# Designing a minibinder for a putative amidase domain

The target was a putative amidase domain-containing protein from Bacilli.

Target sequence: MPTYNRMAAVAYANRWWDSFNPEYPVFRDDCTNFISQCLRAGGAPMRGAPNRGQGWWMIGQPERWSYSWSVAHSLRWYLETSTQGLRATRVSSASELQLGDVIFYDFTGDGRIDHSTIVTRIEQGVPYVNAHTSNSSDRIYTYEDSSAYTPNMQYYYYHIEDEF

Starting binder sequence: QISEEELEAVFKIIEALEQEQEKIGEEAQKSPSGKLSASQKKMVRSLQAMIQFLWDKYGDALDEKYFQ

In silico complex, binder last:
Amino acid sequence: MPTYNRMAAVAYANRWWDSFNPEYPVFRDDCTNFISQCLRAGGAPMRGAPNRGQGWWMIGQPERWSYSWSVAHSLRWYLETSTQGLRATRVSSASELQLGDVIFYDFTGDGRIDHSTIVTRIEQGVPYVNAHTSNSSDRIYTYEDSSAYTPNMQYYYYHIEDEF
Amino acid sequence: QISEEELEAVFKIIEALEQEQEKIGEEAQKSPSGKLSASQKKMVRSLQAMIQFLWDKYGDALDEKYFQ
């Protein structure tokens, strides 16, 4: 069974956090495109092309992608509902996360996911993350130093399943 | 062309759909498995399809008004 290569995903996140891989499109709001690239580097299979509302996929010629590839809210719900390939389990705390897992952020607490990050280091149960928009490397997961942070911030922790 | 009133109504509809997804997620968290049932997954995906349709149609205007 193909498995999620967490170290490959982390290596990708560390290579590209401050630049753009020319094999992929660049978006104005690139955070989820970056996370999707990391998951793909970890071996996550694409599914559902060419239906933009189904699956998780990206093709280069012509350049097209699913909503779940590029939109944080869509990726969160794809991970929650997927039964094949790229799948995840929501966990209740950051201490349950492993390298290559994903965190979604609702900065205002209104139920809309605004941002996504990938865990690249864990120290004493505390995850540190990489992200695009704004480009971040080895950043503490809480984002308390972000100008977007509010007291109503909600975190959604997703453990990527080890088997596809 | 969309009026400001129509755009505000669309945004409120999107917010309501997203809140319904979150309600379903909270219900699943309370279940013994903590996971969405098959029927809950279908409902979340249907809600997502509605949200994506509205973004496809109004996304440029919504981005300019609410996310710039």
């Amino acid at each position: 069974m193909p498995t999620y290569n967490r170290m490959a995903a982390v290596a990708y996140a560390n290579r590209w956090w401050d630049s753009f891989n020319p094999e992929y499109p660049v978006f104005r709001d690139d955070c989820t495109n970056f996370i999707s690239q990391c998951l793909r580097a970890g071996g996550a299979p694409m599914r559902g092309a060419p239906n933009r509302g189904q699956g998780w996929w990206m093709i280069g010629q012509p350049e097209r992608w699913s909503y779940s590839w590029s939109v944080a809210h869509s990726l969160r719900w794809y991970l929650e509902t997927s039964t094949q390939g790229l799948r995840a389990t929501r966990v209740s705390s950051a201490s349950e996360l492993q390298l290559g897992d994903v965190i979604f952020y609702d900065f205002t607490g209104d139920g809309r996911i605004d941002h996504s990050t990938i865990v690249t280091r864990i120290e004493q149960g505390v995850p540190y993350v990489n992200a695009h928009t704004s480009n971040s490397s080895d950043r503490i997961y809480t984002y308390e130093d972000s100008s977007a942070y509010t007291p109503n911030m909600q975190y959604y922790y997703y453990h990527i399943e080890d088997e596809f | 062309q969309i009026s400001e009133e129509e755009l505000e109504a669309v945004f409120k509809i999107i917010e309501a759909l997203e809140q319904e997804q979150e309600k379903i997620g909270e219900e699943a968290q309370k279940s013994p498995s903590g996971k969405l049932s098959a029927s809950q997954k279908k409902m979340v995906r249907s809600l997502q399809a509605m949200i994506q349709f509205l973004w496809d149609k109004y996304g440029d205007a919504l981005d300019e008004k609410y996310f710039q």

Every structure and outcome described here was computed, and none was measured.

## Positions along the binder's helices

The first mutant carried E64D in helix 2. The starting design, which served as the incumbent (the best so far), had no reliable pose, so E64 had no assignable contacts. Computed binding was essentially flat. The shorter acid left the pose unresolved and was not kept.

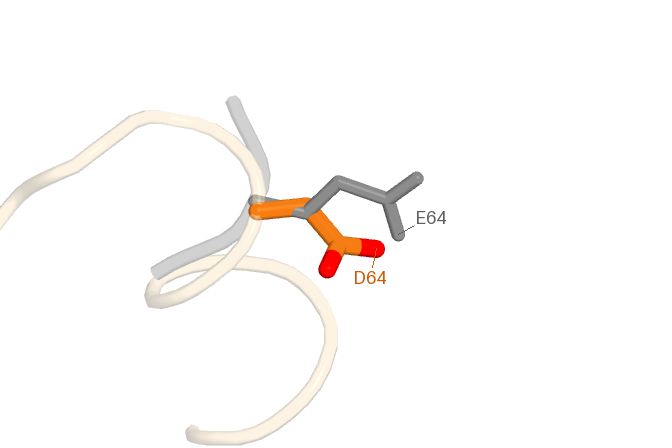
E64D with the old binder overlaid on the new pose, the old side chain gray and the new orange; target residues, blue in these close-ups, are too distant to appear. Each close-up shows one of several predicted models, with close polar atoms joined by dashes; only those that persist from model to model count as bonds in the text.

Q21I replaced a polar helix 1 residue, also without known partners, with a branched hydrophobic one. The mutant was predicted to underperform the incumbent. Neither had a dependable pose from which to read a cause.

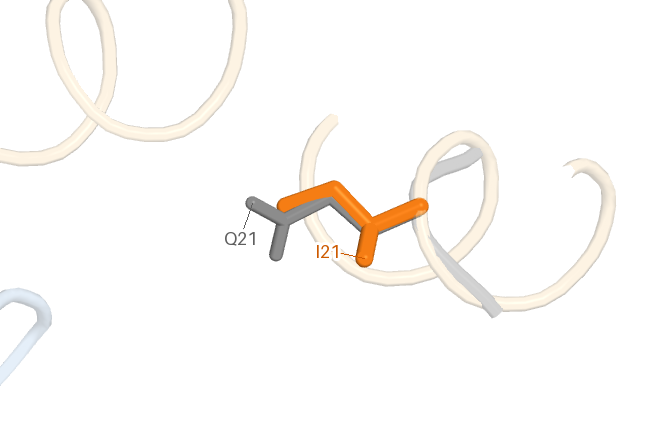
Q21I with the old binder overlaid on the new pose and no target residue near enough to draw.

E18N removed a charge from helix 1, again at a position with no established contacts. The predicted result was a loss of binding. The placement remained uncertain, leaving the loss unexplained.

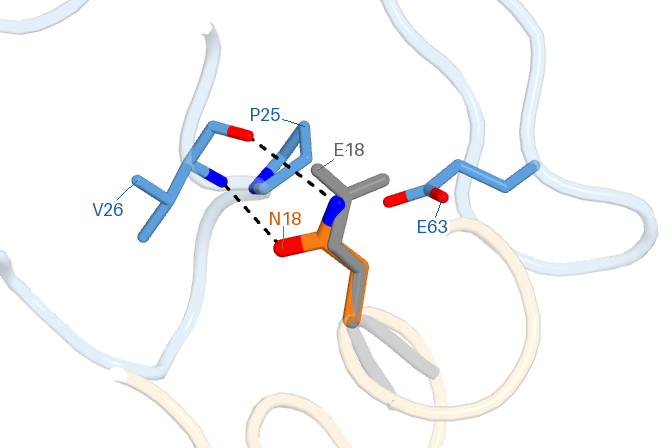
E18N with the old binder overlaid on the new pose, near target P25, V26 and E63.

W55Y exchanged one aromatic residue in helix 2, its partners unknown, for another. Modelled binding improved, and this mutant became the incumbent. A credible pose emerged, with Y55 against target Y67. The smaller ring may have fitted that surface more readily than tryptophan's indole.

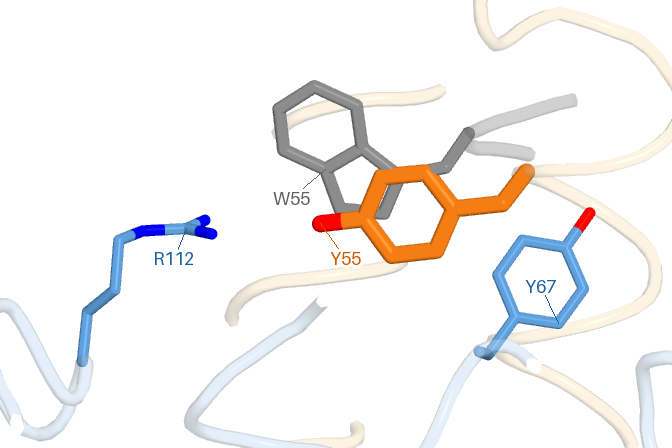
W55Y beside target Y67 and R112.

## Around target Y67 and R90

The next mutant combined F11I, Q21N and Q52R. In helix 1, F11 had rested on target R112, while Q21 had hydrogen-bonded to target H73 and W77 and lain against the latter. In helix 2, Q52 had touched target G53 and Y67. The set was predicted to weaken binding greatly, and the pose became unreliable. A lost ring, a shortened amide or an added charge could each have contributed.

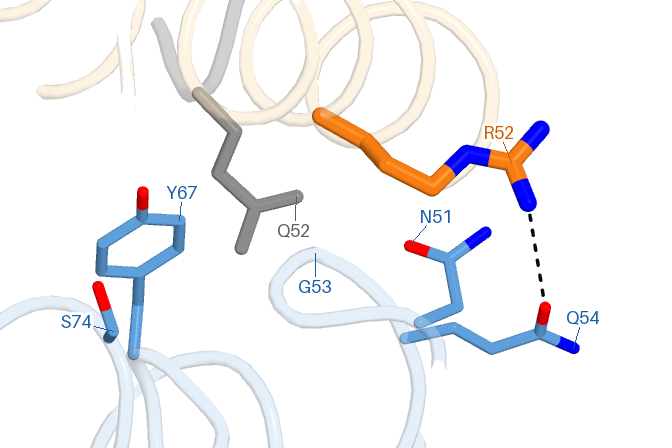
Q52R, one of the combined changes, near target N51, G53, Q54, Y67 and S74.

E26N neutralized a helix 1 glutamate that had formed a salt bridge with target R90. Binding dropped in the model. N26 made no lasting contact, suggesting that this position needed a negative charge to engage the arginine.

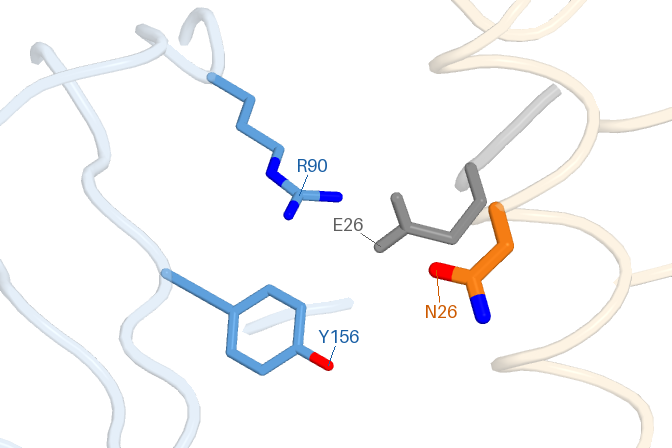
E26N near target R90 and Y156.

Q52T shortened the side chain lying on target G53 and Y67. Computed binding rose sharply, making this mutant the incumbent. T52 touched the same residues, so the contacts did not explain the gain. Threonine's lower flexibility may have helped it settle there.

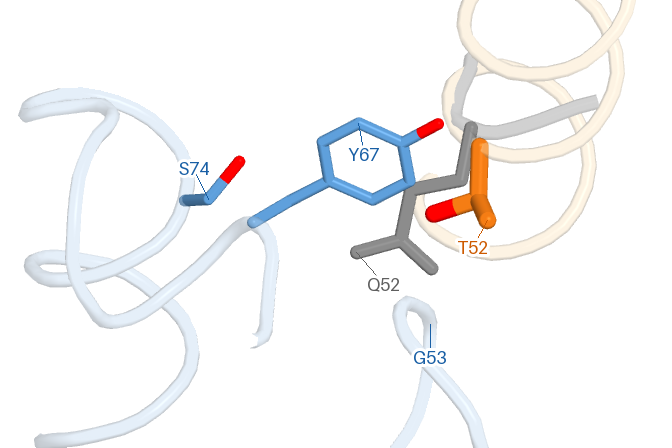
Q52T with target G53, Y67 and S74.

## The faces toward target R76 and R112

E22N altered a helix 1 glutamate that had formed a salt bridge with target R76 and had both touched and hydrogen-bonded to target Y156. The mutant was expected to roughly match the incumbent, which stayed. N22 hydrogen-bonded to R76 and the backbone of target G111. Binder F11 and E15 gained contact with target R112, and Q19 bonded to the backbone of target D110. Meanwhile, binder E18 lost its packing on R112 and K35 left target T89. These exchanges seemed to cancel.

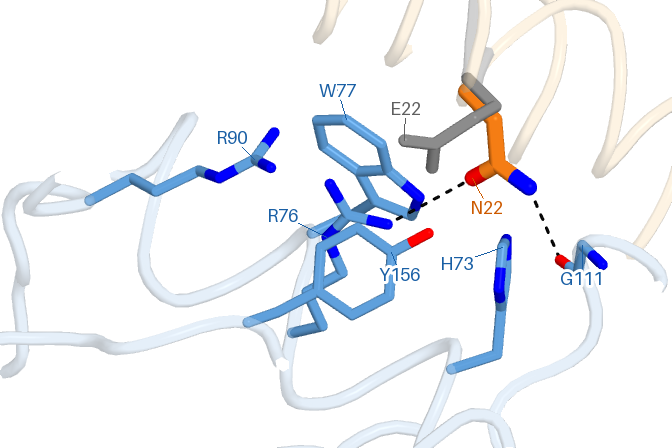
E22N among target H73, R76, W77, R90, G111 and Y156.

G25A, Y55W and D63R came together. G25, in helix 1, had only grazed target W77 and R90. In helix 2, Y55 had lain on target Y67 and hydrogen-bonded to target R112, and D63 had made a backbone hydrogen bond with target R28. The prediction was a large loss, with no trustworthy pose. This agreed with the earlier preference for tyrosine at 55, although the added methyl at 25 or the charge reversal at 63 could also have been responsible.

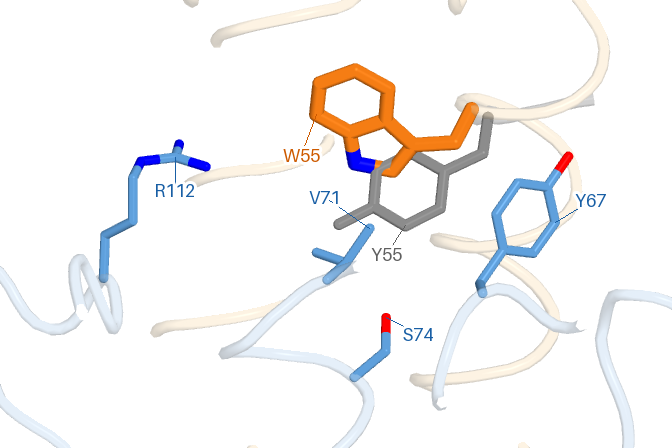
Y55W, one of the combined changes, near target Y67, V71, S74 and R112.

E18P introduced proline into helix 1, where glutamate had touched target H73 and R112 and formed a salt bridge with the latter. Predicted binding remained about the same, and the change was not kept. P18 lay against both residues and target G111. Binder Q21 gained a hydrogen bond to target W77, and E22 a salt bridge to target R90, while binder K35, R45 and T52 lost links to target T89, T81 and G53, respectively. Proline usually strains a helix, but the new contacts may have offset both that cost and the missing charge.

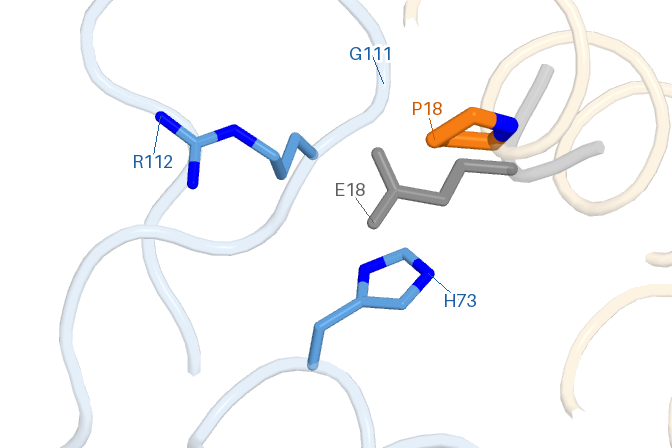
E18P against target H73, G111 and R112.

Another mutant joined E22M, E26D and F67A. E22 had engaged target R76 and Y156, E26 had paired with target R90, and the binder's loop residue F67 had rested on target R112. Binding was predicted to weaken substantially. M22 touched target H73, G111, I113 and Y156 but made no polar link to R76. D26 kept its salt bridge, whereas A67 had no stable partner. Losing the polar link or the aromatic ring was a plausible cause, but the changes could not be separated.

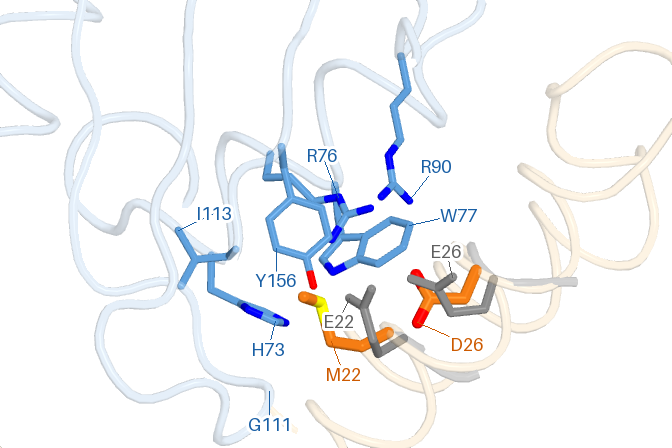
E22M and E26D among target H73, R76, W77, R90, G111, I113 and Y156.

## Around target H73 and W77

Q19K, Q21Y and K41L were made at once. Q19, in helix 1, had brushed target D110, and Q21 had hydrogen-bonded to target H73 while lying on target W77. K41, in helix 2, had touched target T81. Modelled binding fell steeply, and no convincing pose remained. Tyrosine may have been too bulky at 21, though its effect was not isolated.

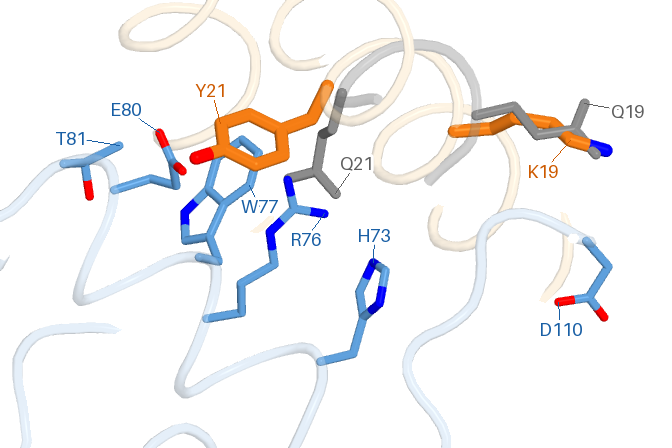
Q21Y and Q19K near target H73, R76, W77, E80, T81 and D110.

Q21S, E22R and L36M altered the glutamine at target H73 and W77, the glutamate at target R76 and Y156, and a loop leucine resting on target E80. Computed binding was far poorer, and the pose was again uncertain. Serine may have been too short to reach H73, and arginine at 22 could have repelled R76, but neither was tested alone.

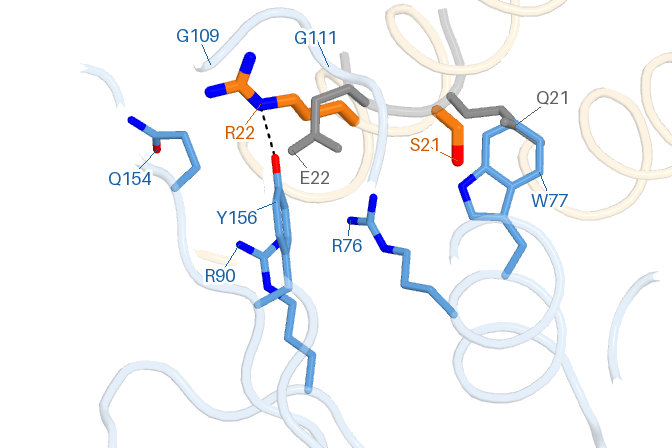
E22R and Q21S near target R76, W77, R90, G109, G111, Q154 and Y156.

The following mutant carried E18M, Q29H and E64D. E18 had touched target H73 and paired with target R112, Q29 in helix 1 had lain on target R90, and E64 had lacked a steady partner. The mutant was predicted to outbind the incumbent and replaced it, carrying all three changes forward.

M18 packed against H73 and R112 without a salt bridge, H29 touched both R90 and target S92, and D64 remained unengaged. Binder Q19 gained a hydrogen bond to the backbone of target D110, while binder K35 and T52 left target T89 and G53. Nonpolar packing at 18 or broader contact at 29 may have helped, but no single change could be credited.

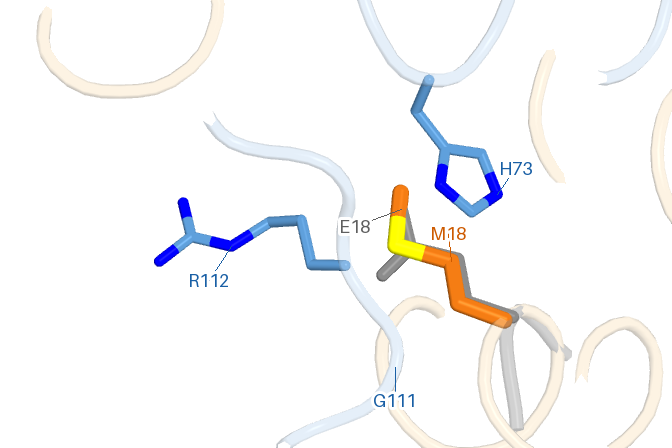
E18M, one of the combined changes, against target H73, G111 and R112.

## Helix 2 and the contact with target R76

T52Y placed a large ring where threonine had touched target Y67. The prediction showed little change in binding, so T52 stayed. Y52 reached target G53, Y67 and S74. Binder H29 gained a hydrogen bond to target S92, but binder Q48 lost its bond to S74, perhaps cancelling the benefit. Smallness alone was therefore unlikely to explain threonine's earlier advantage.

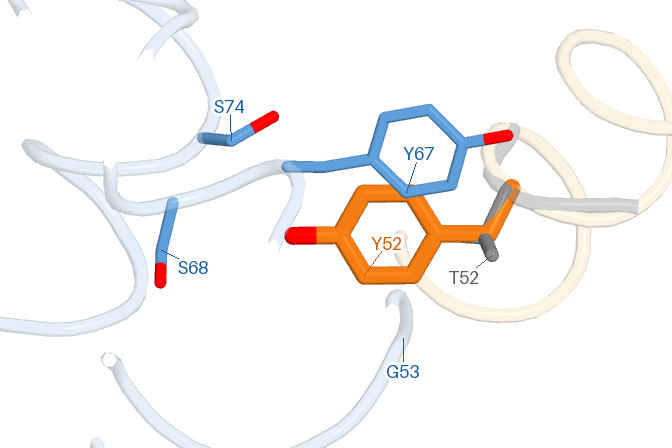
T52Y with target G53, Y67, S68 and S74.

A61E added a charge at a helix 2 position with no persistent target contact. Predicted binding was largely unchanged, and the incumbent stood. Although binder H29 gained a hydrogen bond to target S92, E61 found no partner, probably because it lay outside the interface.

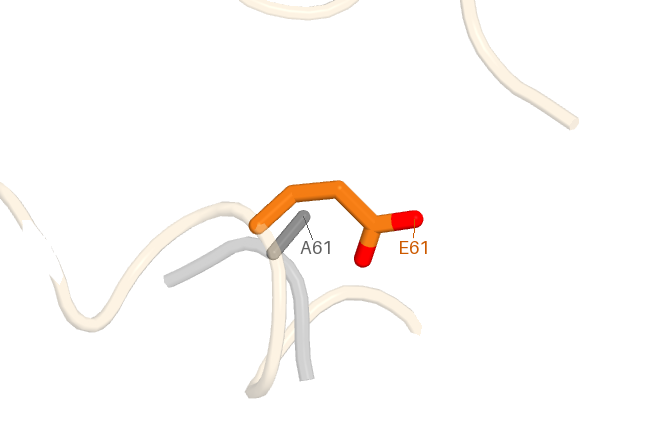
A61E, with no target residue near enough to draw.

E22N was tried on this incumbent too, where E22 still engaged target R76 and Y156. It was predicted to leave binding about the same and was not adopted. N22 hydrogen-bonded to R76 and the backbone of target G111, also packing against that glycine. Binder H29 bonded to target S92, and binder Y66 made a backbone hydrogen bond with target R112. Neutral hydrogen bonds again seemed able to replace the salt bridge.

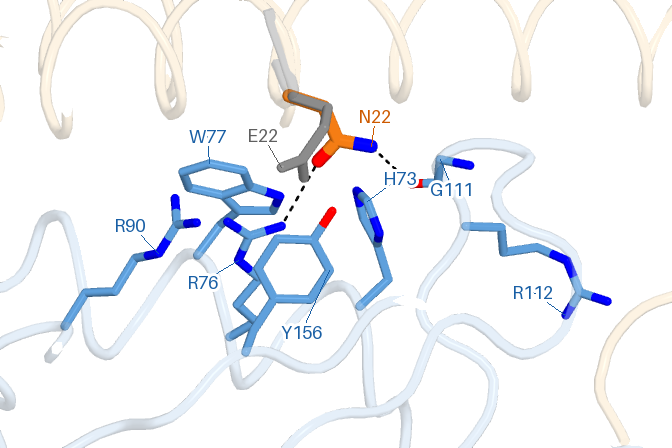
E22N among target H73, R76, W77, R90, G111, R112 and Y156.

## What the target favored

The best design carried E18M, Q29H, Q52T, W55Y and E64D. It had a confidently modelled interface and was predicted to bind far better than the start.

Final binder sequence: QISEEELEAVFKIIEALMQEQEKIGEEAHKSPSGKLSASQKKMVRSLQAMITFLYDKYGDALDDKYFQ

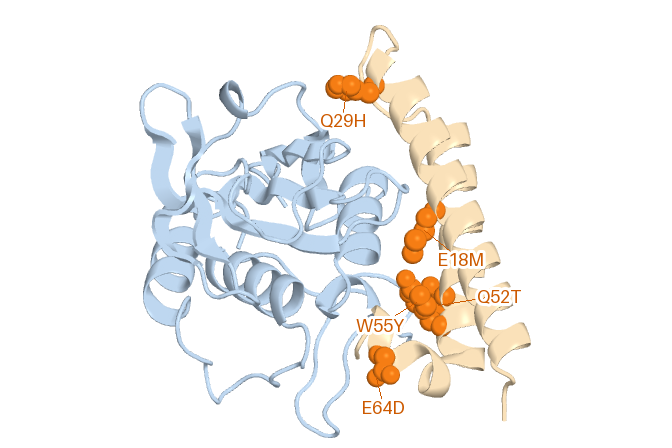
The final complex, with the target pale blue, the binder pale orange and side chains that differ from the start as orange spheres.

On helix 2, the predictions favored tyrosine over tryptophan at 55 and threonine or tyrosine at 52, both against target Y67, which binder D56 also hydrogen-bonded. Binder Q48 bonded to target S74, and binder K41, V44 and R45 covered target T81, though none of these supporting residues was varied alone. In the binder's loops, L36 rested on target E80 and F67 on target D29 and V71.

On helix 1, the predictions favored an acid at 26 for target R90 and a hydrogen-bonding glutamate or asparagine at 22 for target R76. Glutamine appeared best at 21, against target H73 and W77, since every mutant replacing it fared worse, though mostly alongside other changes. Position 18 could pack on target H73 and R112 without a charge. Methionine there and histidine at 29 were supported only as part of a combination, and the changes tried alone at 61 and 64 mattered little.

The predictions argued against neutralizing 26, replacing Q21 or restoring tryptophan at 55. More tentatively, they disfavored methionine or arginine at 22 and removal of the binder's aromatic rings at 11 and 67.